The starting design was a 119-residue nanobody (VHH) against a DUF465 domain-containing protein from Rhodobacterales. Numbering is sequential along each chain, with no antibody scheme applied. Every structure and outcome here was computed, and none was measured in an assay.

Target: MLVDDKKRKMDRTAVLQVELATMRQQHRDLDMAIDAIHETANPDMLTLQRLKRQKLAIKDEISRLEDEITPDIIA

Starting nanobody: EVQLVESGGGLVQPGGSLRLSCAASGRTFGTRLMGWFRQAPGQEREFVALIGIGTSLIDYSDSAKGRFTISRDNAKNTVYLQMNSLKPEDTGVYFCAAITEEPGYKTYWGQGTQVTVSS

Folding the sequences together gives this model.
């Protein structure tokens, strides 16, 4: 079972890394969306506020996933 | 450079439906987002909907939520806007937009398709 446990742990880390890459791209995409809407002459402030909140939520989740993938080895 | 061709606009009665299409061609490799904006006569262009490429990002303006659905056919590089329960205030020119990831962002616009909601 030690080999199966190690393989299972590697499989989970690989899944988390795929999720992390997806969320980092979503964060960049939200930046692009916010910029595009902000460049209109009368930008929709409710939509901008909603997208900015989504961006913050994704940033928090990225931090959570980074901690889960590479926990503090020293502490 | 990205070229965008919109279609599907027209005249419809209140409560009716229309489906807009936007086909992207050219150097589409770096396109991360596509979406729809609209402009009524004498008004500023306003956001309607956005959809991400390769991510699950979808967002709508408050006026579009619950009535409009944006979707994407990746094989055709085409984005759709299904517009239901149309109201006279939805009247305007609908522009497709493509946002590319280059050194700096670049937004490409289509020529627009007219949507008129009138009894």
């Amino acid at each position: 079972m030690l080999v199966d446990d190690k393989k299972r742990k590697m499989d989970r880390t690989a899944v988390l890394q795929v999720e992390l890459a997806t969320m980092r791209q979503q964060h960049r995409d939200l930046d692009m969306a916010i910029d595009a809407i902000h460049e209109t002459a009368n930008p929709d402030m409710l939509t901008l506020q909603r997208l900015k909140r989504q961006k913050l939520a994704i940033k928090d989740e990225i931090s959570r996933l980074e901690d889960e993938i590479t926990p503090d080895i020293i502490a | 450079e990205v070229q965008l061709v919109e279609s599907g606009g027209g005249l419809v009665q209140p409560g009716g439906s229309l489906r807009l299409s936007c086909a992207a061609s050219g150097r589409t490799f770096g396109t991360r987002l596509m979406g729809w904006f609209r402009q009524a006569p004498g008004q500023e262009r306003e956001f309607v909907a956005l959809i991400g490429i390769g991510t699950s990002l979808i967002d709508y303006s408050d006026s579009a939520k619950g009535r409009f659905t944006i979707s994407r056919d990746n094989a055709k590089n085409t984005v759709y806007l299904q517009m239901n329960s149309l109201k006279p205030e939805d009247t305007g020119v609908y522009f497709c937009a493509a946002i590319t990831e280059e050194p700096g962002y670049k937004t490409y616009w289509g020529q627009g398709t007219q949507v008129t909601v009138s009894s």

The nanobody lay across a largely helical surface. Its R32, L33, I99, E101 and Y105 gathered around target M32, with salt bridges from R32 to target D29 and from E101 to target R28. In CDR2, S56 hydrogen-bonded to target Q26 and D59 paired with target R50, while framework F37 and F47 rested against target I37.

## Round 1: L57I

Scoring L57I suggested better binding to the target, and this variant became the current lead. In CDR2, leucine had packed against target D29 and L30, whereas isoleucine held no steady contact here, although later models placed it against the same pair. A few contacts elsewhere also disappeared, leaving the gain unexplained.

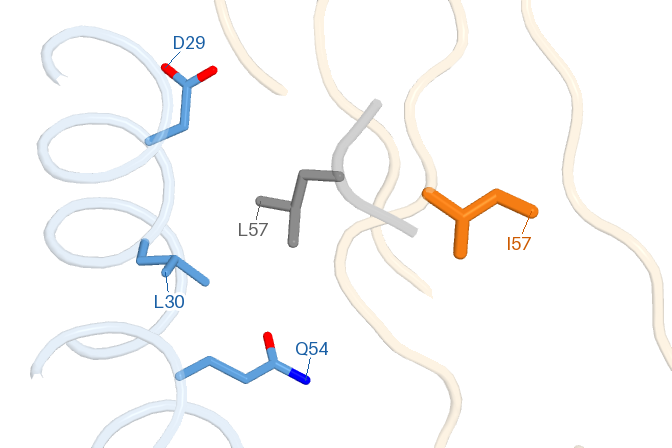
L57I near target D29, L30 and Q54, with the old side chain gray, the new one orange and target residues blue. In every panel, a dashed line is a polar contact in that particular model; the text counts only contacts that most of the models share.

## Round 2: T100V+Y105F

With T100V+Y105F in CDR3, predicted binding appeared unaffected, so neither substitution was kept. Valine, like threonine, only grazed target M32. Phenylalanine preserved the tyrosine's packing on target D31 and M32 and added D35, suggesting that the tyrosine hydroxyl contributed little.

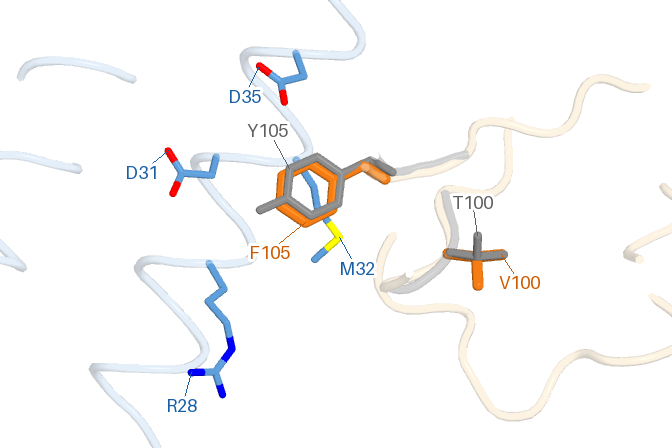
Y105F and T100V, with target R28, D31, M32 and D35.

## Round 3: T31I+I99L+Y105P+T107K

T31I+I99L+Y105P+T107K amounted to a predicted upgrade, and all four entered the current lead. In CDR3, T107 had merely brushed target A36; the longer, positive lysine packed against it and formed a salt bridge with target E39. L99 still covered target M32 and A36, P105 kept M32 but lost D31, and CDR1 position 31 remained without a steady contact. Framework Y60 and D62 gained backbone hydrogen bonds to target T47 and D44, respectively. The new charge pair was a plausible contributor, but it was never isolated.

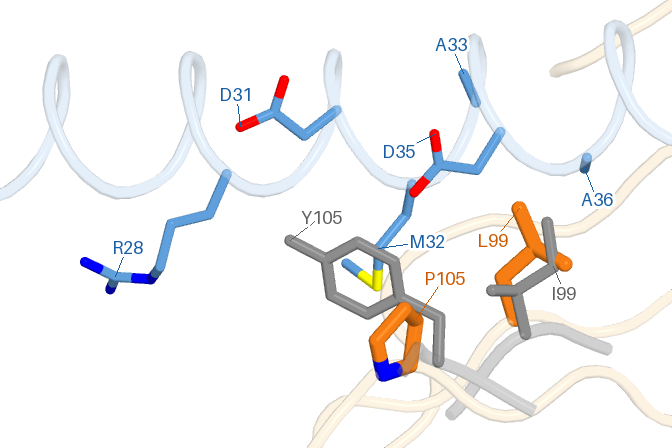
I99L and Y105P, with target R28, D31, M32, A33, D35 and A36.

## Round 4: S56R

Scoring S56R pointed to essentially unchanged binding, and serine stayed. Its hydrogen bond from CDR2 to target Q26 gave way to a glancing arginine contact, while binder D59 gained packing on target T47. The hydrogen bond therefore seemed dispensable, at least with arginine in this position.

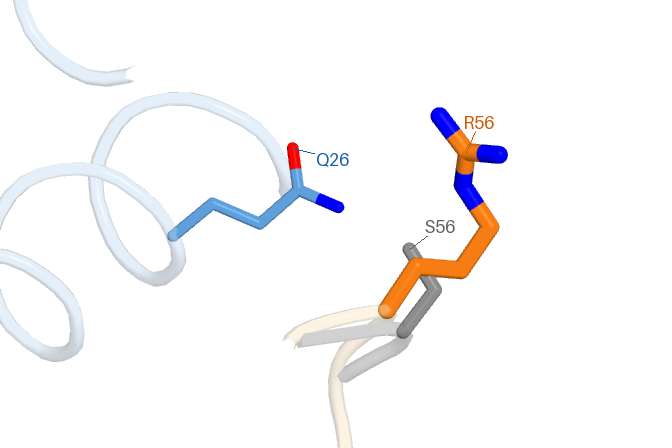
S56R beside target Q26.

## Round 5: T100R

In the presence of T100R, modelled binding looked much the same, and the current lead stood. Arginine skimmed target M32 just as threonine and valine had. This CDR3 position probably sat too far toward the periphery for extra length or charge to matter.

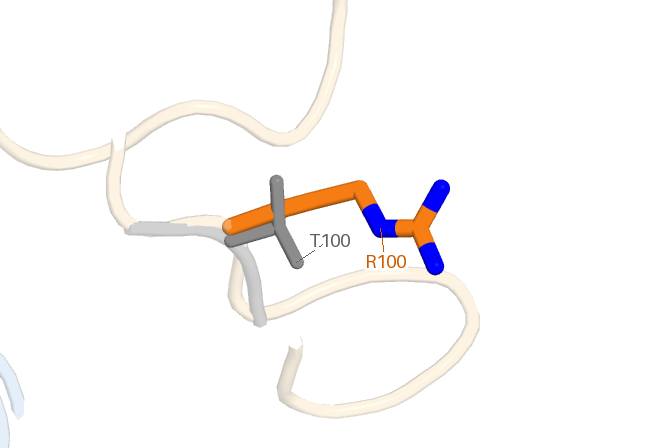
T100R, with no target residue close enough to be drawn.

## Round 6: R32Y

R32Y came out as a large downgrade in predicted binding and was dropped. The CDR1 arginine had packed against target Q25, D29 and M32 while forming a salt bridge with D29. With tyrosine, the complex could not be modelled confidently. A neutral, rigid ring presumably could not replace that combination of reach and positive charge.

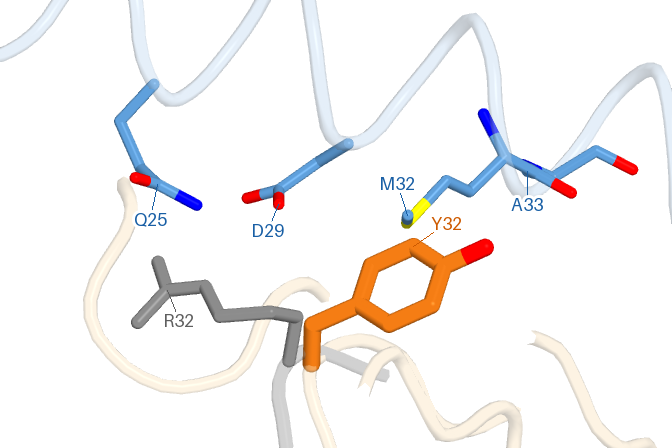
R32Y, with target Q25, D29, M32 and A33.

## Round 7: L33W+L99V

Scoring L33W+L99V suggested far poorer binding, and both leucines were retained. L33 in CDR1 had lain against target D29 and M32, and L99 in CDR3 against target M32 and A36. No reliable pose emerged for the variant. Tryptophan may have crowded the helix, or valine may have fallen short of it; the pair did not separate these possibilities.

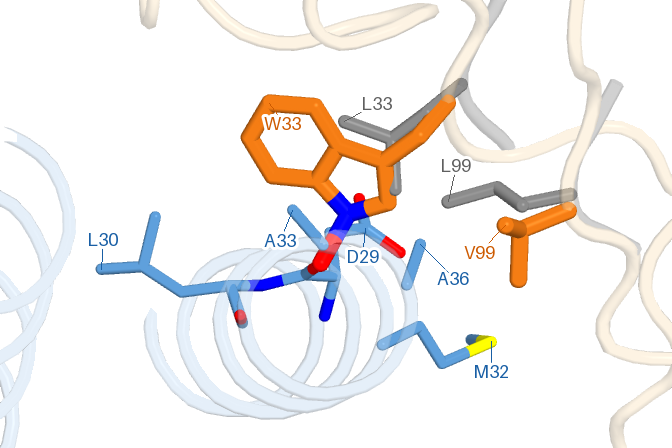
L33W and L99V, with target D29, L30, M32, A33 and A36.

## Round 8: R32K+K107L

With R32K+K107L, predicted binding appeared sharply diminished, and the variant was discarded without a trustworthy pose. Both positions had made salt bridges, R32 to target D29 and K107 to target E39. Leucine could not pair with an acid, while lysine kept the charge but lacked arginine's broad hydrogen-bonding head. Either change could have been responsible.

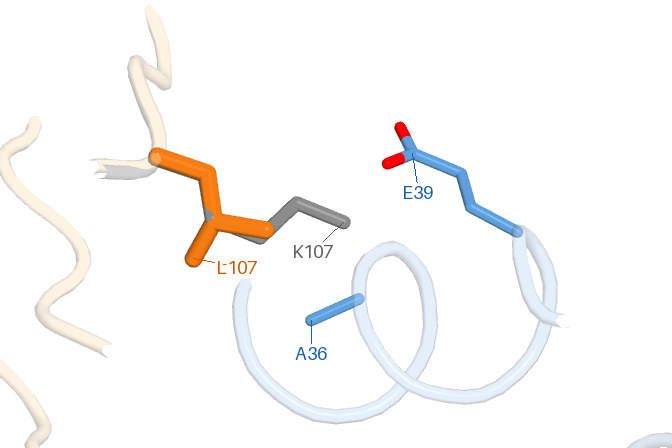
K107L near target A36 and E39, with the variant laid onto the earlier design's pose.

## Round 9: G30S

G30S was a neutral substitution for predicted binding and was not carried forward. Neither glycine nor serine at this CDR1 position touched the target consistently, so the added hydroxyl apparently had no partner there.

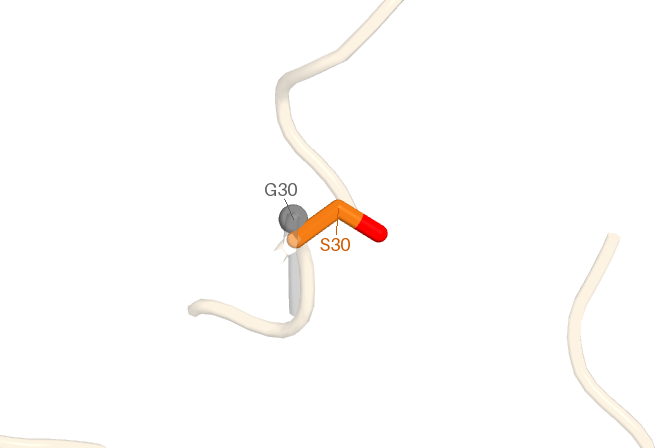
G30S, with no target residue near enough to be shown.

## Round 10: L50F+I57T

Scoring L50F+I57T in CDR2 indicated poorer binding, so the current lead remained. Phenylalanine spread from target A33 onto L30 and L51, but the smaller, polar threonine gave up isoleucine's packing on target D29 and L30, only brushing Q26 and D29. Binder R32 also lost packing on target Q25 and D29, and binder Y60 lost its hydrogen bond to target T47. The ring's wider reach seemed insufficient to offset these losses, and may have caused some.

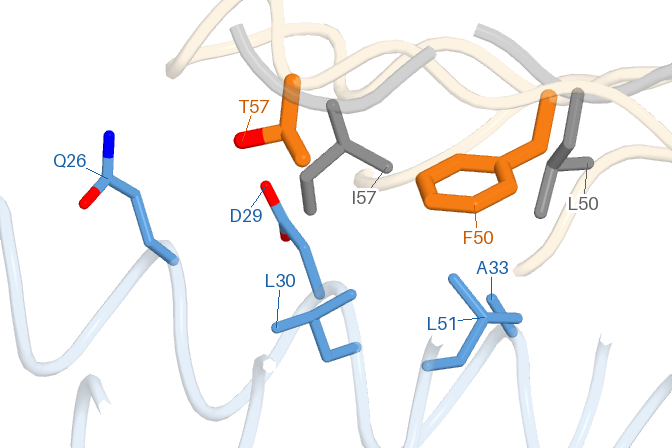
I57T and L50F, with target Q26, D29, L30, A33 and L51.

## Round 11: L33F+I57F+L99I+T100S

In the presence of L33F+I57F+L99I+T100S, computed binding appeared much weaker, and the set was rejected. The original side chains had lined target D29, L30, M32 and A36, with T100 scarcely involved. The variant's placement was uncertain. Two new rings near target D29 might have been too bulky, though no single substitution could be blamed.

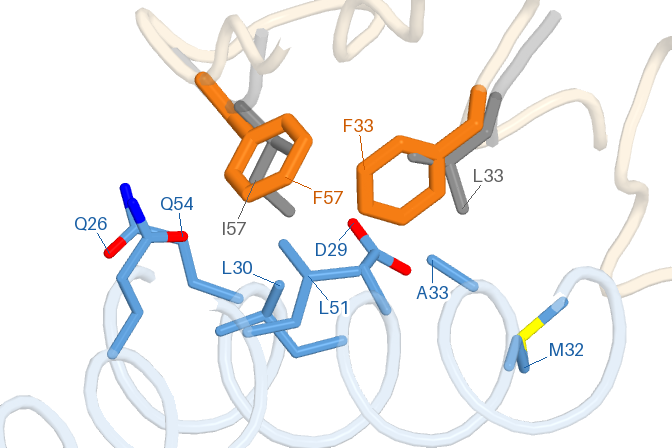
L33F and I57F, with target Q26, D29, L30, M32, A33, L51 and Q54.

## Round 12: R32G+L33G

R32G+L33G registered as a severe predicted downgrade and was set aside. It removed the CDR1 side chains that had covered target Q25, D29 and M32, including the salt bridge to D29, and no dependable pose remained. Adjacent glycines may also have loosened the loop.

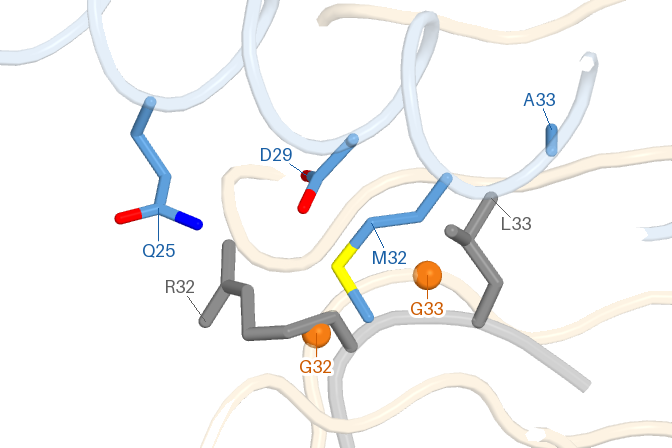
R32G and L33G, with target Q25, D29, M32 and A33.

## Round 13: I57P+E102D+K106R+K107Y

Scoring I57P+E102D+K106R+K107Y suggested much poorer binding; the variant had no convincing pose and was not kept. In CDR3, E102 and K106 had made no steady target contacts. Likelier causes were tyrosine removing the charge that paired with target E39, or proline distorting CDR2 where isoleucine had met target D29 and L30.

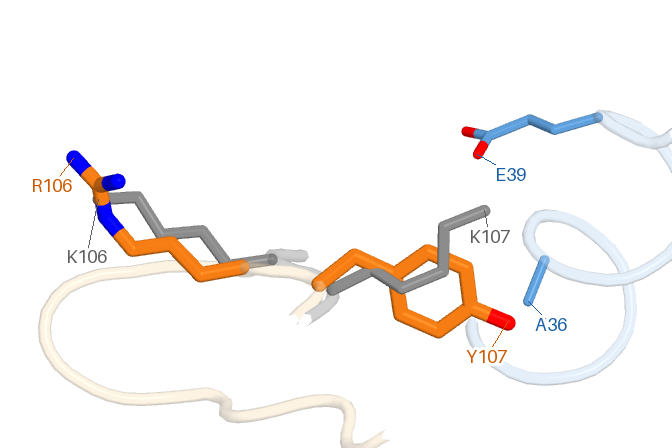
K107Y and K106R, with target A36 and E39 and the variant laid onto the earlier design's pose.

## Round 14: S56G

With S56G, predicted binding appeared diminished, and serine again stayed. Glycine lost the hydrogen bond to target Q26 and made no lasting contact instead. Since arginine had lost that bond without penalty, the cost more likely came from greater CDR2 flexibility or from having no side chain at all.

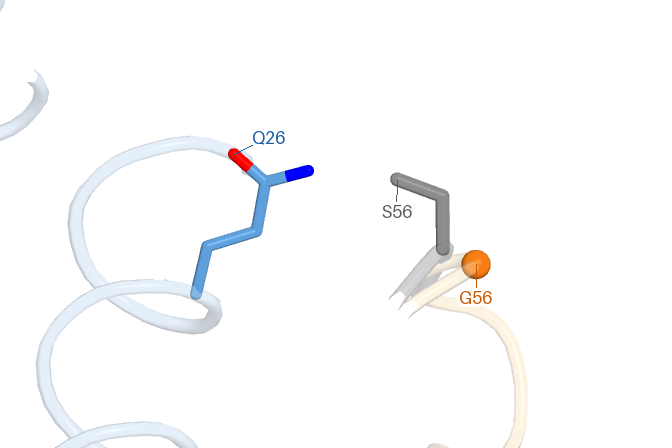
S56G beside target Q26.

## Round 15: G52S+G54D

G52S+G54D counted as an upgrade in predicted binding, and the pair joined the current lead. Neither CDR2 glycine had held a steady contact. S52 just reached target D29, and D54 sat near that same acid, normally an unfavorable arrangement. Packing on target Q26 shifted from binder T55 to S56, and binder D59 gained target T47. The direct contacts did not explain the improvement; replacing two glycines may have steadied the loop.

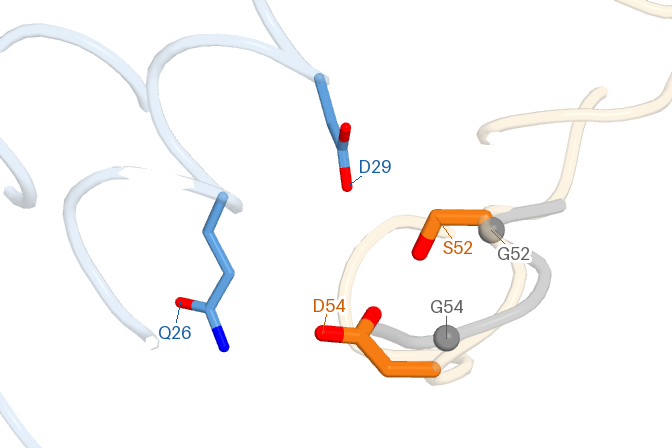
G54D and G52S, with target Q26 and D29.

## Round 16: L99I

Scoring L99I, a return to the starting CDR3 residue, suggested about the same binding, so leucine stayed. Isoleucine kept target M32 but lost A36, while binder L33 traded target D29 for A33. Either isomer seemed adequate, making position 99 an unlikely explanation for rounds 3 and 11.

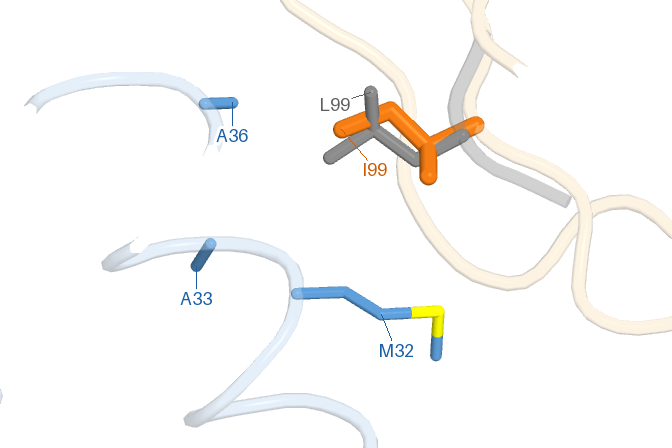
L99I, with target M32, A33 and A36.

## The final design

The best design came from round 15 and carried T31I+G52S+G54D+L57I+I99L+Y105P+T107K. Its predicted binding was far better than the start's, with moderate confidence in the modelled interface.

Final nanobody: EVQLVESGGGLVQPGGSLRLSCAASGRTFGIRLMGWFRQAPGQEREFVALISIDTSIIDYSDSAKGRFTISRDNAKNTVYLQMNSLKPEDTGVYFCAALTEEPGPKKYWGQGTQVTVSS

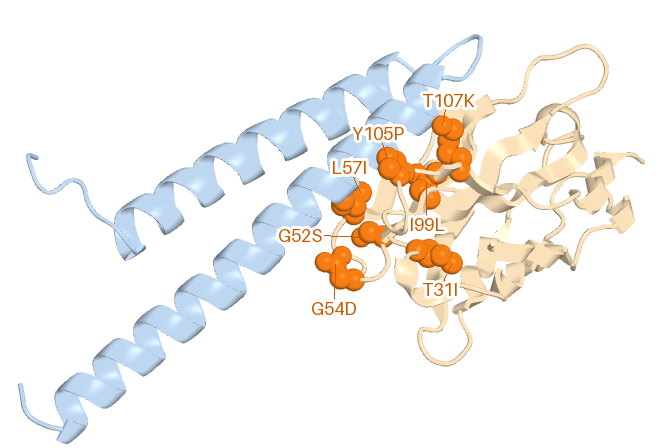
The whole final complex, with the target pale blue, the binder pale orange and side chains that differ from the start as orange spheres.

## What this target wants

The predictions favored aliphatic packing around target M32, flanked by complementary charges. On the binder, that meant arginine at 32 for target D29, leucine at 33, and leucine or isoleucine at 99. Isoleucine was preferred at 57, beside target L30. Lysine at 107 suited target E39, although the evidence came only from combined substitutions. Binder E101 and D59 paired with target R28 and R50, and framework F47 covered target I37 and T47, but these were never varied.

In CDR2, the predictions favored serine or arginine over glycine at 56, and S52 with D54 as a pair. Positions 30 and 100 offered little. The clearest thing to avoid was replacing R32. Combinations that put aromatic rings at 33, 50 or 57, or removed the positive charge at 107, were also consistently disfavored.